# Mutating a minibinder against DNA polymerase III subunit delta

The target was bacterial DNA polymerase III subunit delta.

Target sequence: MAATKTDSASGITYPQLRQAIAARRLMPIYLLHGEEGYYIDELVKMFESLLPEEERDFNLYTLYGPETGVDTIMDVCQRLPMMAERQVVIVKEAQVIRSDSLNKLHHYALRPNQSTVLVIACRGDKAKGKELLAAIKQNGVIFESKKVSERNILPVISDLIKEKHMTVDPKSLSMLRDYIGTDLARLYNEIDKLSFILGPGAMITPEAIERNIGISKDYNNFEFLDAIINRNAAKSMAIVQYFTANPKNNPVILTVTMLFNFFANLLIYHYTRDKSTAGYMDALGFKNQWQLRNYETASRNYSVRQTIEIISALRECDCRGKGIGSRQNPYDLLKDLTFRILTSSGIIRM

Starting binder: DIDLDDLDDLDPLELLKFMFRQAYEIYKDYYPDDEEGRKNAVRQAVYYARSFLRFKGISLNDPEVLEIFYELMTDEIGMDEDEVEEIMDEFFR

Backbone model:
């Protein structure tokens, strides 16, 4: 059987490990640990389903960390399967076993029973124990379940949608990231819901997300910027009102900084002499032409004069922790700023 | 301050100063209130301010441009010469 061990630089990925298990390319020991519990739980389900149903009563052992100890785990692992090729031993919630105790499993891991598949599931922090980790690295698989970053979440969402035999437009893909974030359990649940409601072959559209995810709208800075770019006054003010009602999740300084970045780049866009795509890309330092579409739209909606006035107004917004008390509330300042951006306001003093 | 009535005739060096000042004030509030945060805010200010010079045909190595950045950092921000040299070397090497 081909080894599932990856090079030390990247480690084995979740899809690689899933495929190996599905193909029954098994190792005698697996350590599943890390901060992303969703991947750990899904892999455990795969191991639970590994044996034919008729073999599970005698050959599948599910042990719980709070109720078991290392001596019990080793004793079970040394047993021979009953009328089967393999037994499967799953230790759930192994993170509650003390690290020094769990490390004693290295004695077993150095010479594991080849007719046993031992799965150790540790949610949260990575498992410790240098001897155990070394032994499993040598004779088994260590899978680190890492949180998926915002940078990497779009491919994950796209792959899940494909797995459900659906398609998705690019705006909808971004909406799922923006509304749900990187909570994989929630992402899978909501996509499962859409798959059930829409049926096979369906395209996920923005309308389908809003209708069927059925959520009070949790606006974000991306939606605010989009509303500002398009001068959508009603939506812009609704989003500011939402931010005002939800201040812990929507710090004004982040919104102001995002608006400054956009309008500063818009000013560069206005002053760019080479109006070709290449000229704009060079001037703004963009690698992707899609980034220019917002500036093309905004340049028609905001003149050079308006852009300079908006940049000046952003400076005047004193958002750094000062708003509540003797000075204007930062969210009242954001409301005033938003109103100024969206109207042909008078003179903005510098 | 920028005179908005003469937008087509805006002095590129005044636009540079405007952008430096706006970016610094925004990013000063964004970064932690400590020495490294102040330097990061200045780096942002230099980044945005210098982006306009290419479009007006003014060299980044123009001694007047370099002097303006130096004065902004020393006189308006209050950075010492070692801090200013560090940042100028990063952008104008």
């Amino acid at each position: 059987m081909a080894a599932t061990k990856t090079d030390s630089a990247s480690g084995i990925t979740y899809p690689q490990l899933r495929q190996a298990i599905a193909a029954r390319r098994l190792m005698p020991i697996y350590l599943l640990h890390g901060e992303e519990g969703y991947y750990i739980d899904e892999l455990v389900k795969m191991f639970e389903s590994l044996l034919p149903e008729e073999e599970r009563d005698f050959n599948l052992y599910t042990l719980y960390g709070p109720e078991t100890g290392v001596d019990t785990i080793m004793d079970v692992c040394q047993r021979l399967p009953m009328m089967a090729e393999r037994q499967v031993v799953i230790v759930k919630e192994a993170q509650v076993i003390r690290s020094d105790s769990l490390n004693k499993l290295h004695h077993y891991a150095l010479r594991p029973n080849q007719s046993t598949v031992l799965v150790i599931a540790c949610r949260g922090d990575k498992a410790k124990g240098k001897e155990l980790l070394a032994a499993i690295k040598q004779n088994g698989v260590i899978f680190e379940s890492k949180k998926v970053s915002e940078r990497n979440i779009l491919p994950v969402i796209s792959d899940l949608i494909k797995e459900k035999h659906m398609t998705v437009d690019p705006k909808s893909l971004s909406m799922l990231r923006d509304y749900i974030g990187t909570d994989l359990a929630r992402l899978y649940n909501e996509i499962d819901k859409l798959s059930f409601i829409l049926g096979p072959g369906a395209m996920i559209t923005p309308e389908a997300i809003e209708r069927n995810i059925g959520i009070s709208k949790d606006y974000n800075n991306f939606e605010f910027l989009d509303a500002i770019i398009n001068r959508n006054a009603a939506k812009s003010m609704a989003i500011v009102q939402y931010f005002t009602a939800n201040p812990k999740n929507n710090p004004v300084i982040l919104t102001v900084t995002m608006l400054f970045n956009f309008f500063a780049n818009l000013l560069i866009y206005h002053y760019t002499r080479d109006k070709s795509t290449a000229g704009y890309m060079d001037a703004l330092g963009f690698k992707n032409q899609w980034q220019l579409r917002n500036y093309e739209t905004a340049s028609r909606n905001y003149s050079v004069r308006q852009t300079i006035e908006i940049i000046s107004a952003l400076r005047e917004c004193d958002c750094r922790g000062k708003g509540i008390g003797s000075r204007q509330n930062p969210y009242d300042l954001l409301k005033d700023l938003t109103f100024r951006i969206l109207t042909s306001s008078g003179i903005i003093r510098m | 301050d920028i005179d908005l009535d003469d937008l087509d005739d805006l002095d590129p060096l005044e636009l540079l100063k405007f952008m430096f000042r706006q970016a610094y004030e925004i990013y000063k509030d964004y970064y932690p209130d400590d020495e490294e945060g102040r330097k990061n805010a200045v780096r942002q200010a230099v980044y945005y301010a210098r982006s306009f010079l290419r479009f007006k045909g003014i060299s980044l190595n123009d001694p007047e441009v370099l002097e303006i950045f130096y004065e902004l950092m020393t006189d308006e921000i209050g950075m010492d010469e070692d801090e200013v040299e560090e940042i100028m070397d990063e952008f104008f090497r």

All structures and binding outcomes here were predicted by computation, not measured.

## 1. L7I/L10T/F55N

In the starting binder, Leu7 rested against target Arg305, and Leu10 grazed Tyr271 and Ile308. Binder Phe55 contacted Ile268 and Ala283, its backbone hydrogen-bonding to Arg273. Carrying L7I/L10T/F55N, the binder was predicted to bind about as well as before, so the parent sequence stayed.

Ile7 met target Val304 and Ile308, while Thr10 and Asn55 made only glancing contacts. Gains and losses may have cancelled.

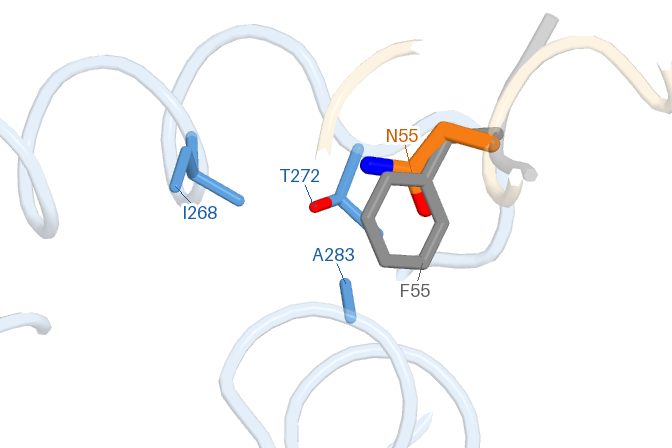
F55N near target Ile268, Thr272 and Ala283, with the old binder overlaid on the new pose (old side chain gray, new orange, target residues blue). Dashes in these pictures mark polar contacts in a single prediction; a bond that most other predictions lack is treated as absent in the text.

## 2. I26E/Y47F

Binder Ile26, in helix 2, lay against target Thr257, Phe260 and Leu314; Tyr47, in helix 3, brushed Leu284. Variant I26E/Y47F behaved in the model as a severely compromised binder and was dropped.

No reliable bound arrangement emerged. Burying a carboxylate in a largely nonpolar patch was a plausible cause, though the mutations were not separated.

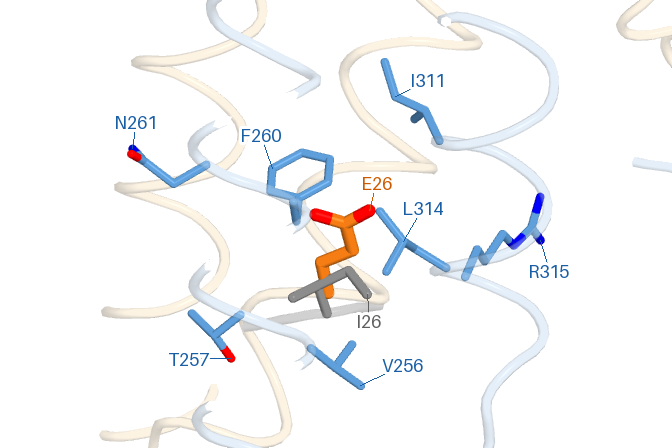
I26E overlaid on the parent pose, near target Thr257, Phe260 and Leu314.

## 3. F18R/D29M/Y30W

Along binder helix 2, Phe18 touched target Ile308, Ile311 and Met350, Asp29 touched Ile253, and Tyr30 touched Leu254 and Thr257. The binder bearing F18R/D29M/Y30W was predicted to stick far worse than the parent sequence and was discarded.

It could not be placed with confidence. A charge among nonpolar side chains, or extra bulk at position 30, may have disrupted the fit.

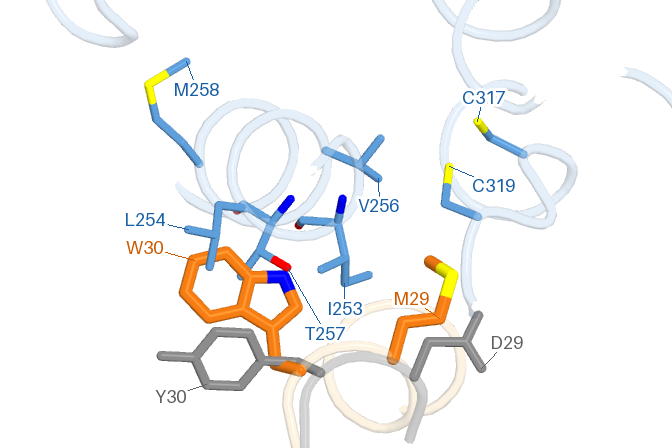
D29M/Y30W overlaid on the parent pose, near target Ile253, Leu254 and Thr257.

## 4. D29Q/F55N

Binder Asp29 sat on target Ile253, close to the similarly negative Asp318, while binder Phe55 covered Ile268 and Ala283. The predicted effect of D29Q/F55N was affinity-enhancing, and this mutant became the parent sequence.

Gln29 hydrogen-bonded to the backbone of target Asp318 and touched Lys322; Asn55 hydrogen-bonded to target Thr272. Relief of charge repulsion was a likely contribution, but neither mutation was tested alone.

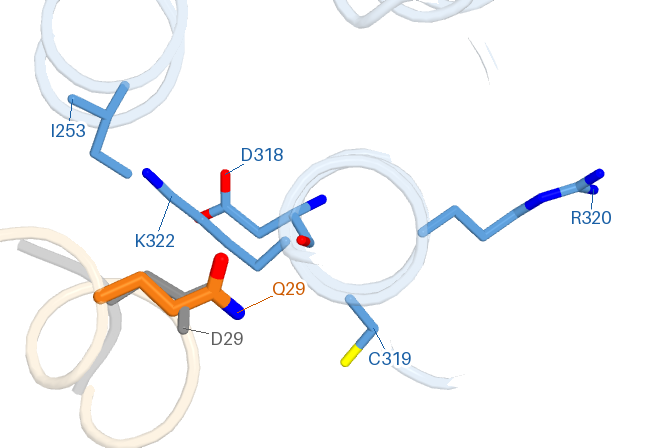
D29Q beside target Ile253, Asp318 and Lys322.

## 5. Y27R

Binder Tyr27, in helix 2, leaned on target Thr257 and Phe260. When Y27R was introduced into the parent sequence, predicted binding declined, so tyrosine stayed.

Arg27 hydrogen-bonded to target Asn261, but the ring's packing disappeared, along with contacts from binder Tyr30, Asn55 and Lys56. The polar bond apparently could not replace an aromatic surface.

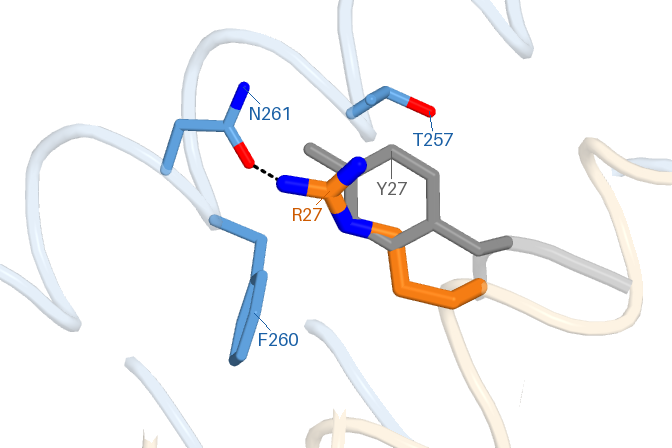
Y27R beside target Thr257, Phe260 and Asn261.

## 6. Q22R/A23Q

Midway along binder helix 2, Gln22 contacted target Ile311 and Arg315, and Ala23 contacted Phe260. Carrying Q22R/A23Q, the binder was expected to be much weaker than the parent sequence and was set aside.

The model found no dependable pose. Arg22 might have repelled target Arg315, and Gln23 might have crowded Phe260.

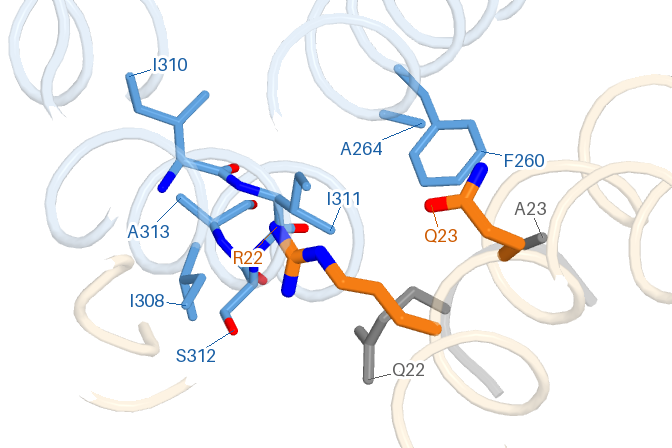
Q22R/A23Q overlaid on the parent pose, near target Phe260, Ala264 and Ile311.

## 7. D8V/Y48W

Binder Asp8, in helix 1, had no lasting target contact. Tyr48, in helix 3, lay on target Phe260 and Ala264 and hydrogen-bonded to Asn261. Variant D8V/Y48W was modelled as a poorer binder and was not kept.

Val8 skimmed target Tyr271. Trp48 hydrogen-bonded to the backbone of target Ala264 and reached Leu267 and Ile268, while binder Phe52 lost Leu267. The larger ring may have intruded on its neighbor while abandoning Phe260.

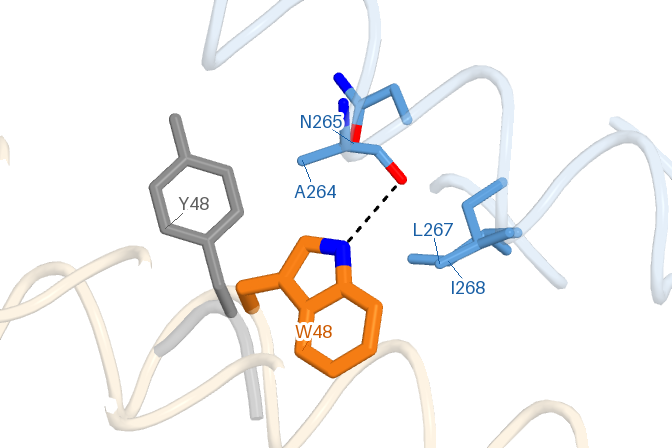
Y48W near target Ala264, Leu267 and Ile268, with the old binder overlaid on the new pose.

## 8. L4N/F18Y

Binder Leu4, in helix 1, had no stable contact in this parent sequence; Phe18 rested on target Ile308 and Ile311. The binder bearing L4N/F18Y was computed to stick less well and was dropped.

Asn4 remained unengaged. Tyr18 kept target Ile311 and hydrogen-bonded to Ser312 and the Ile308 backbone, while binder Asn55 lost its bond to Thr272. The new bonds perhaps failed to repay the cost of taking the hydroxyl out of water.

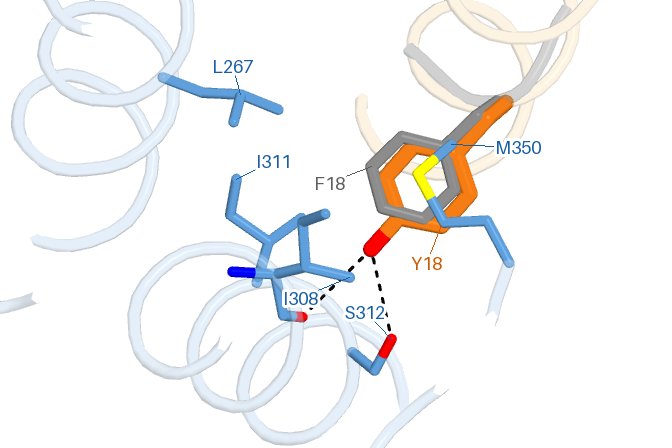
F18Y near target Ile308, Ile311 and Ser312, with the old binder overlaid on the new pose.

## 9. F18W

Binder Phe18, still against target Ile308 and Ile311, was changed alone. F18W was annotated as affinity-enhancing in the prediction and entered the parent sequence.

Trp18 retained both isoleucines and added target Leu267. Its broader, mostly nonpolar ring probably filled this hydrophobic patch more completely.

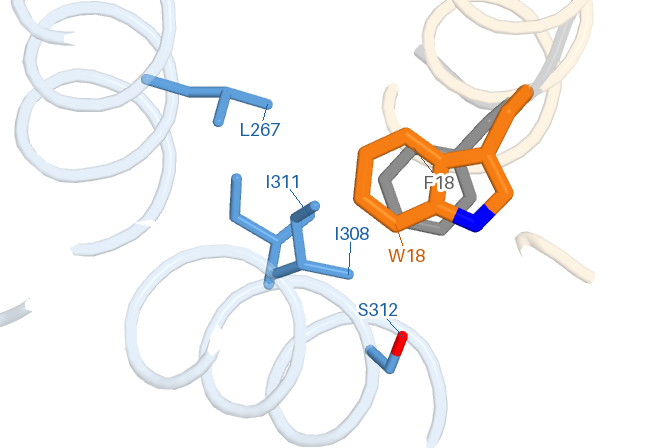
F18W among target Leu267, Ile308, Ile311 and Ser312.

## 10. Y31N/D34T

In the binder loop after helix 2, the Tyr31 backbone hydrogen-bonded to target Arg320, and Asp34 had no persistent partner. When Y31N/D34T was introduced, computed binding fell, and the parent sequence was retained.

Neither new residue held a target contact. Because the lost bond came from the backbone, the effect may have been indirect, through loop shape.

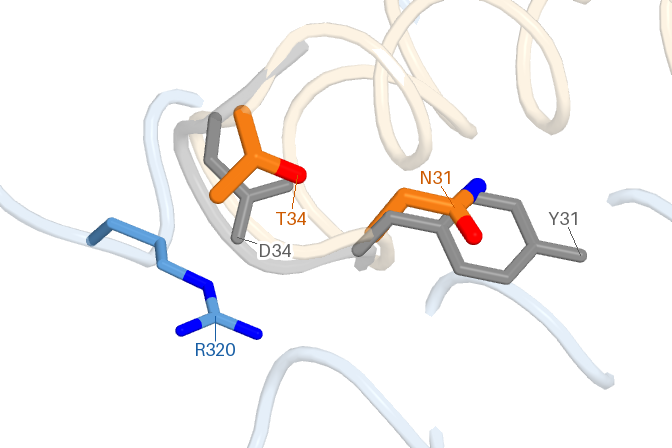
Y31N/D34T with target Arg320.

## 11. Q22S/E25S/I26V

Binder Gln22 touched target Ile311, Glu25 touched Arg315, and Ile26 touched Thr257, Phe260, Leu314 and Arg315. Carrying Q22S/E25S/I26V, the binder was predicted to be stronger and became the parent sequence.

Ser22 met target Phe260 and Arg315, Ser25 hydrogen-bonded to the Arg315 backbone, and Val26 kept Phe260. The backbones of binder Asn55 and Lys56 gained bonds to target Arg273, although some packing was lost elsewhere. Together, the smaller side chains may have let helix 2 seat better.

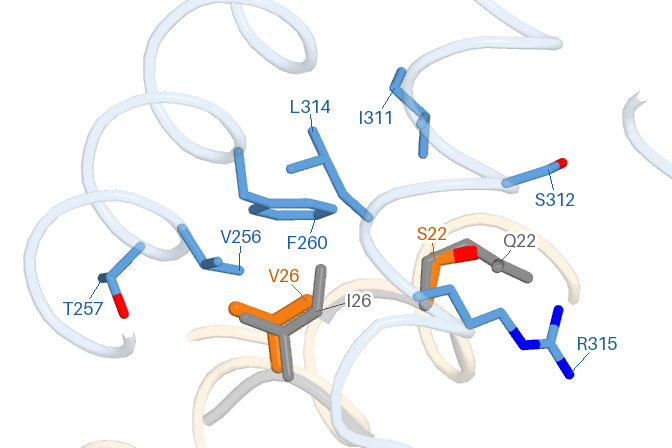
Q22S/I26V near target Phe260, Ile311 and Arg315.

## 12. V26L/F52M

Binder Val26 contacted target Phe260; Phe52, in helix 3, contacted Leu267, Ile268 and Tyr271. Variant V26L/F52M behaved as a weaker binder in the prediction and was not carried forward.

Leu26 added target Val256, and Met52 kept the ring's partners. However, binder Gln29 lost Ile253, and the backbone bonds to target Arg273 vanished. The longer leucine may have disturbed the seating, or methionine may have packed less firmly.

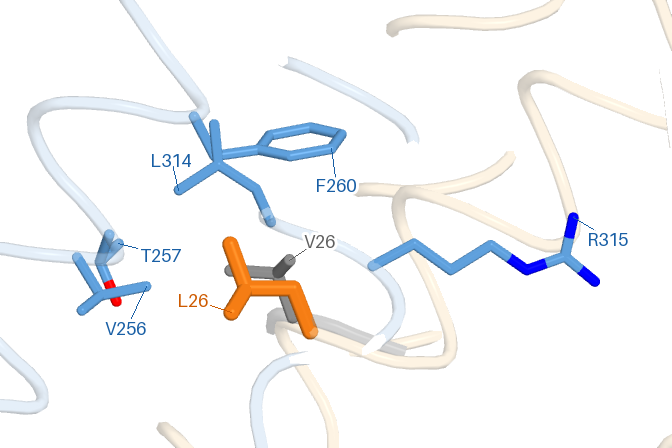
V26L beside target Val256, Phe260 and Leu314.

## 13. I2V/N55T

Binder Ile2, near the N-terminus, lacked a consistent contact, and the Asn55 backbone hydrogen-bonded to target Arg273. The binder bearing I2V/N55T was predicted to stick better and replaced the parent sequence.

The pose shifted: Val2 reached target Arg305, and Thr55 settled against Ile268 and Tyr271. Binder Leu7 gained Val304, while Leu4 left Ile308 and Glu309. Threonine's methyl group may have suited its nonpolar neighbors, but either mutation could have driven the gain.

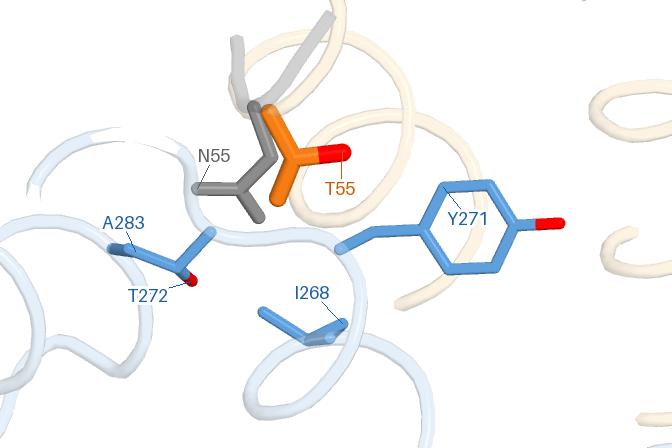
N55T near target Ile268, Tyr271 and Thr272, with the old binder overlaid on the new pose.

## 14. A23I/Y30N/Q44I

Binder Ala23 faced target Phe260, and Tyr30 covered Ile253, Leu254 and Thr257. Gln44, in binder helix 3, had no regular contact. The prediction marked A23I/Y30N/Q44I as strongly affinity-reducing, and the mutant was discarded.

Ile23 still touched target Phe260, Asn30 hydrogen-bonded to Arg211 and Thr257, and Ile44 reached Ile197. Binder Leu7, Met19 and Tyr48 lost packing. Crowding at position 23 or removal of the ring at 30 may have outweighed the new contacts.

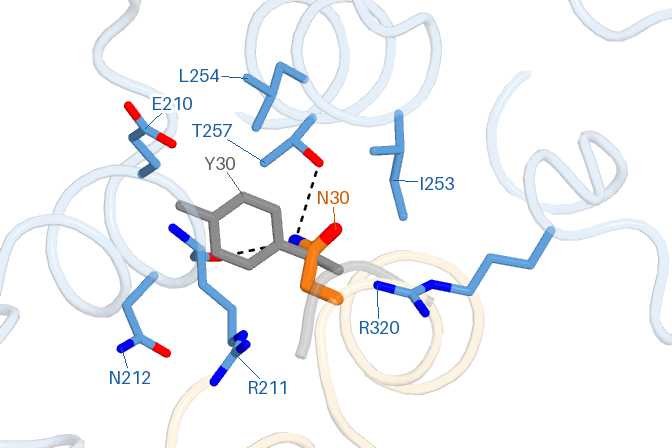
Y30N near target Arg211, Ile253 and Thr257.

## What the predictions favored

The best design was mutant 13, predicted to bind far better than the start. It had accumulated I2V/F18W/Q22S/E25S/I26V/D29Q/F55T.

Final binder: DVDLDDLDDLDPLELLKWMFRSAYSVYKQYYPDDEEGRKNAVRQAVYYARSFLRTKGISLNDPEVLEIFYELMTDEIGMDEDEVEEIMDEFFR

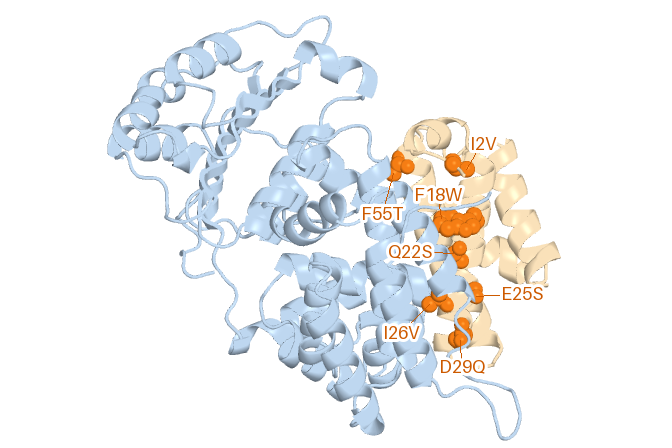
The final complex, with the target pale blue, the binder pale orange and side chains that differ from the start as orange spheres.

Binder helices 2 and 3 carried most of the modelled interface, supported by Val2 and Leu7 at target Arg305. The clearest preferences came from single mutations: tryptophan at binder position 18, against target Leu267, Ile308 and Ile311, and tyrosine over arginine at 27, against Thr257 and Phe260.

Combined mutations gave less certain guidance. The predictions favored small binder residues around target Phe260 and Arg315 (Ser22, Ala23, Ser25 and Val26), neutral Gln29 beside target Asp318, and Thr55 against target Ile268 and Tyr271. They also favored keeping the binder's aromatic Tyr30, Tyr31, Tyr48 and Phe52.

They disfavored mutants that put charge at binder positions 18, 22, 26 or 27, added bulk at 23 or 48, or traded the aromatic packing at 27 or 30 for hydrogen bonds.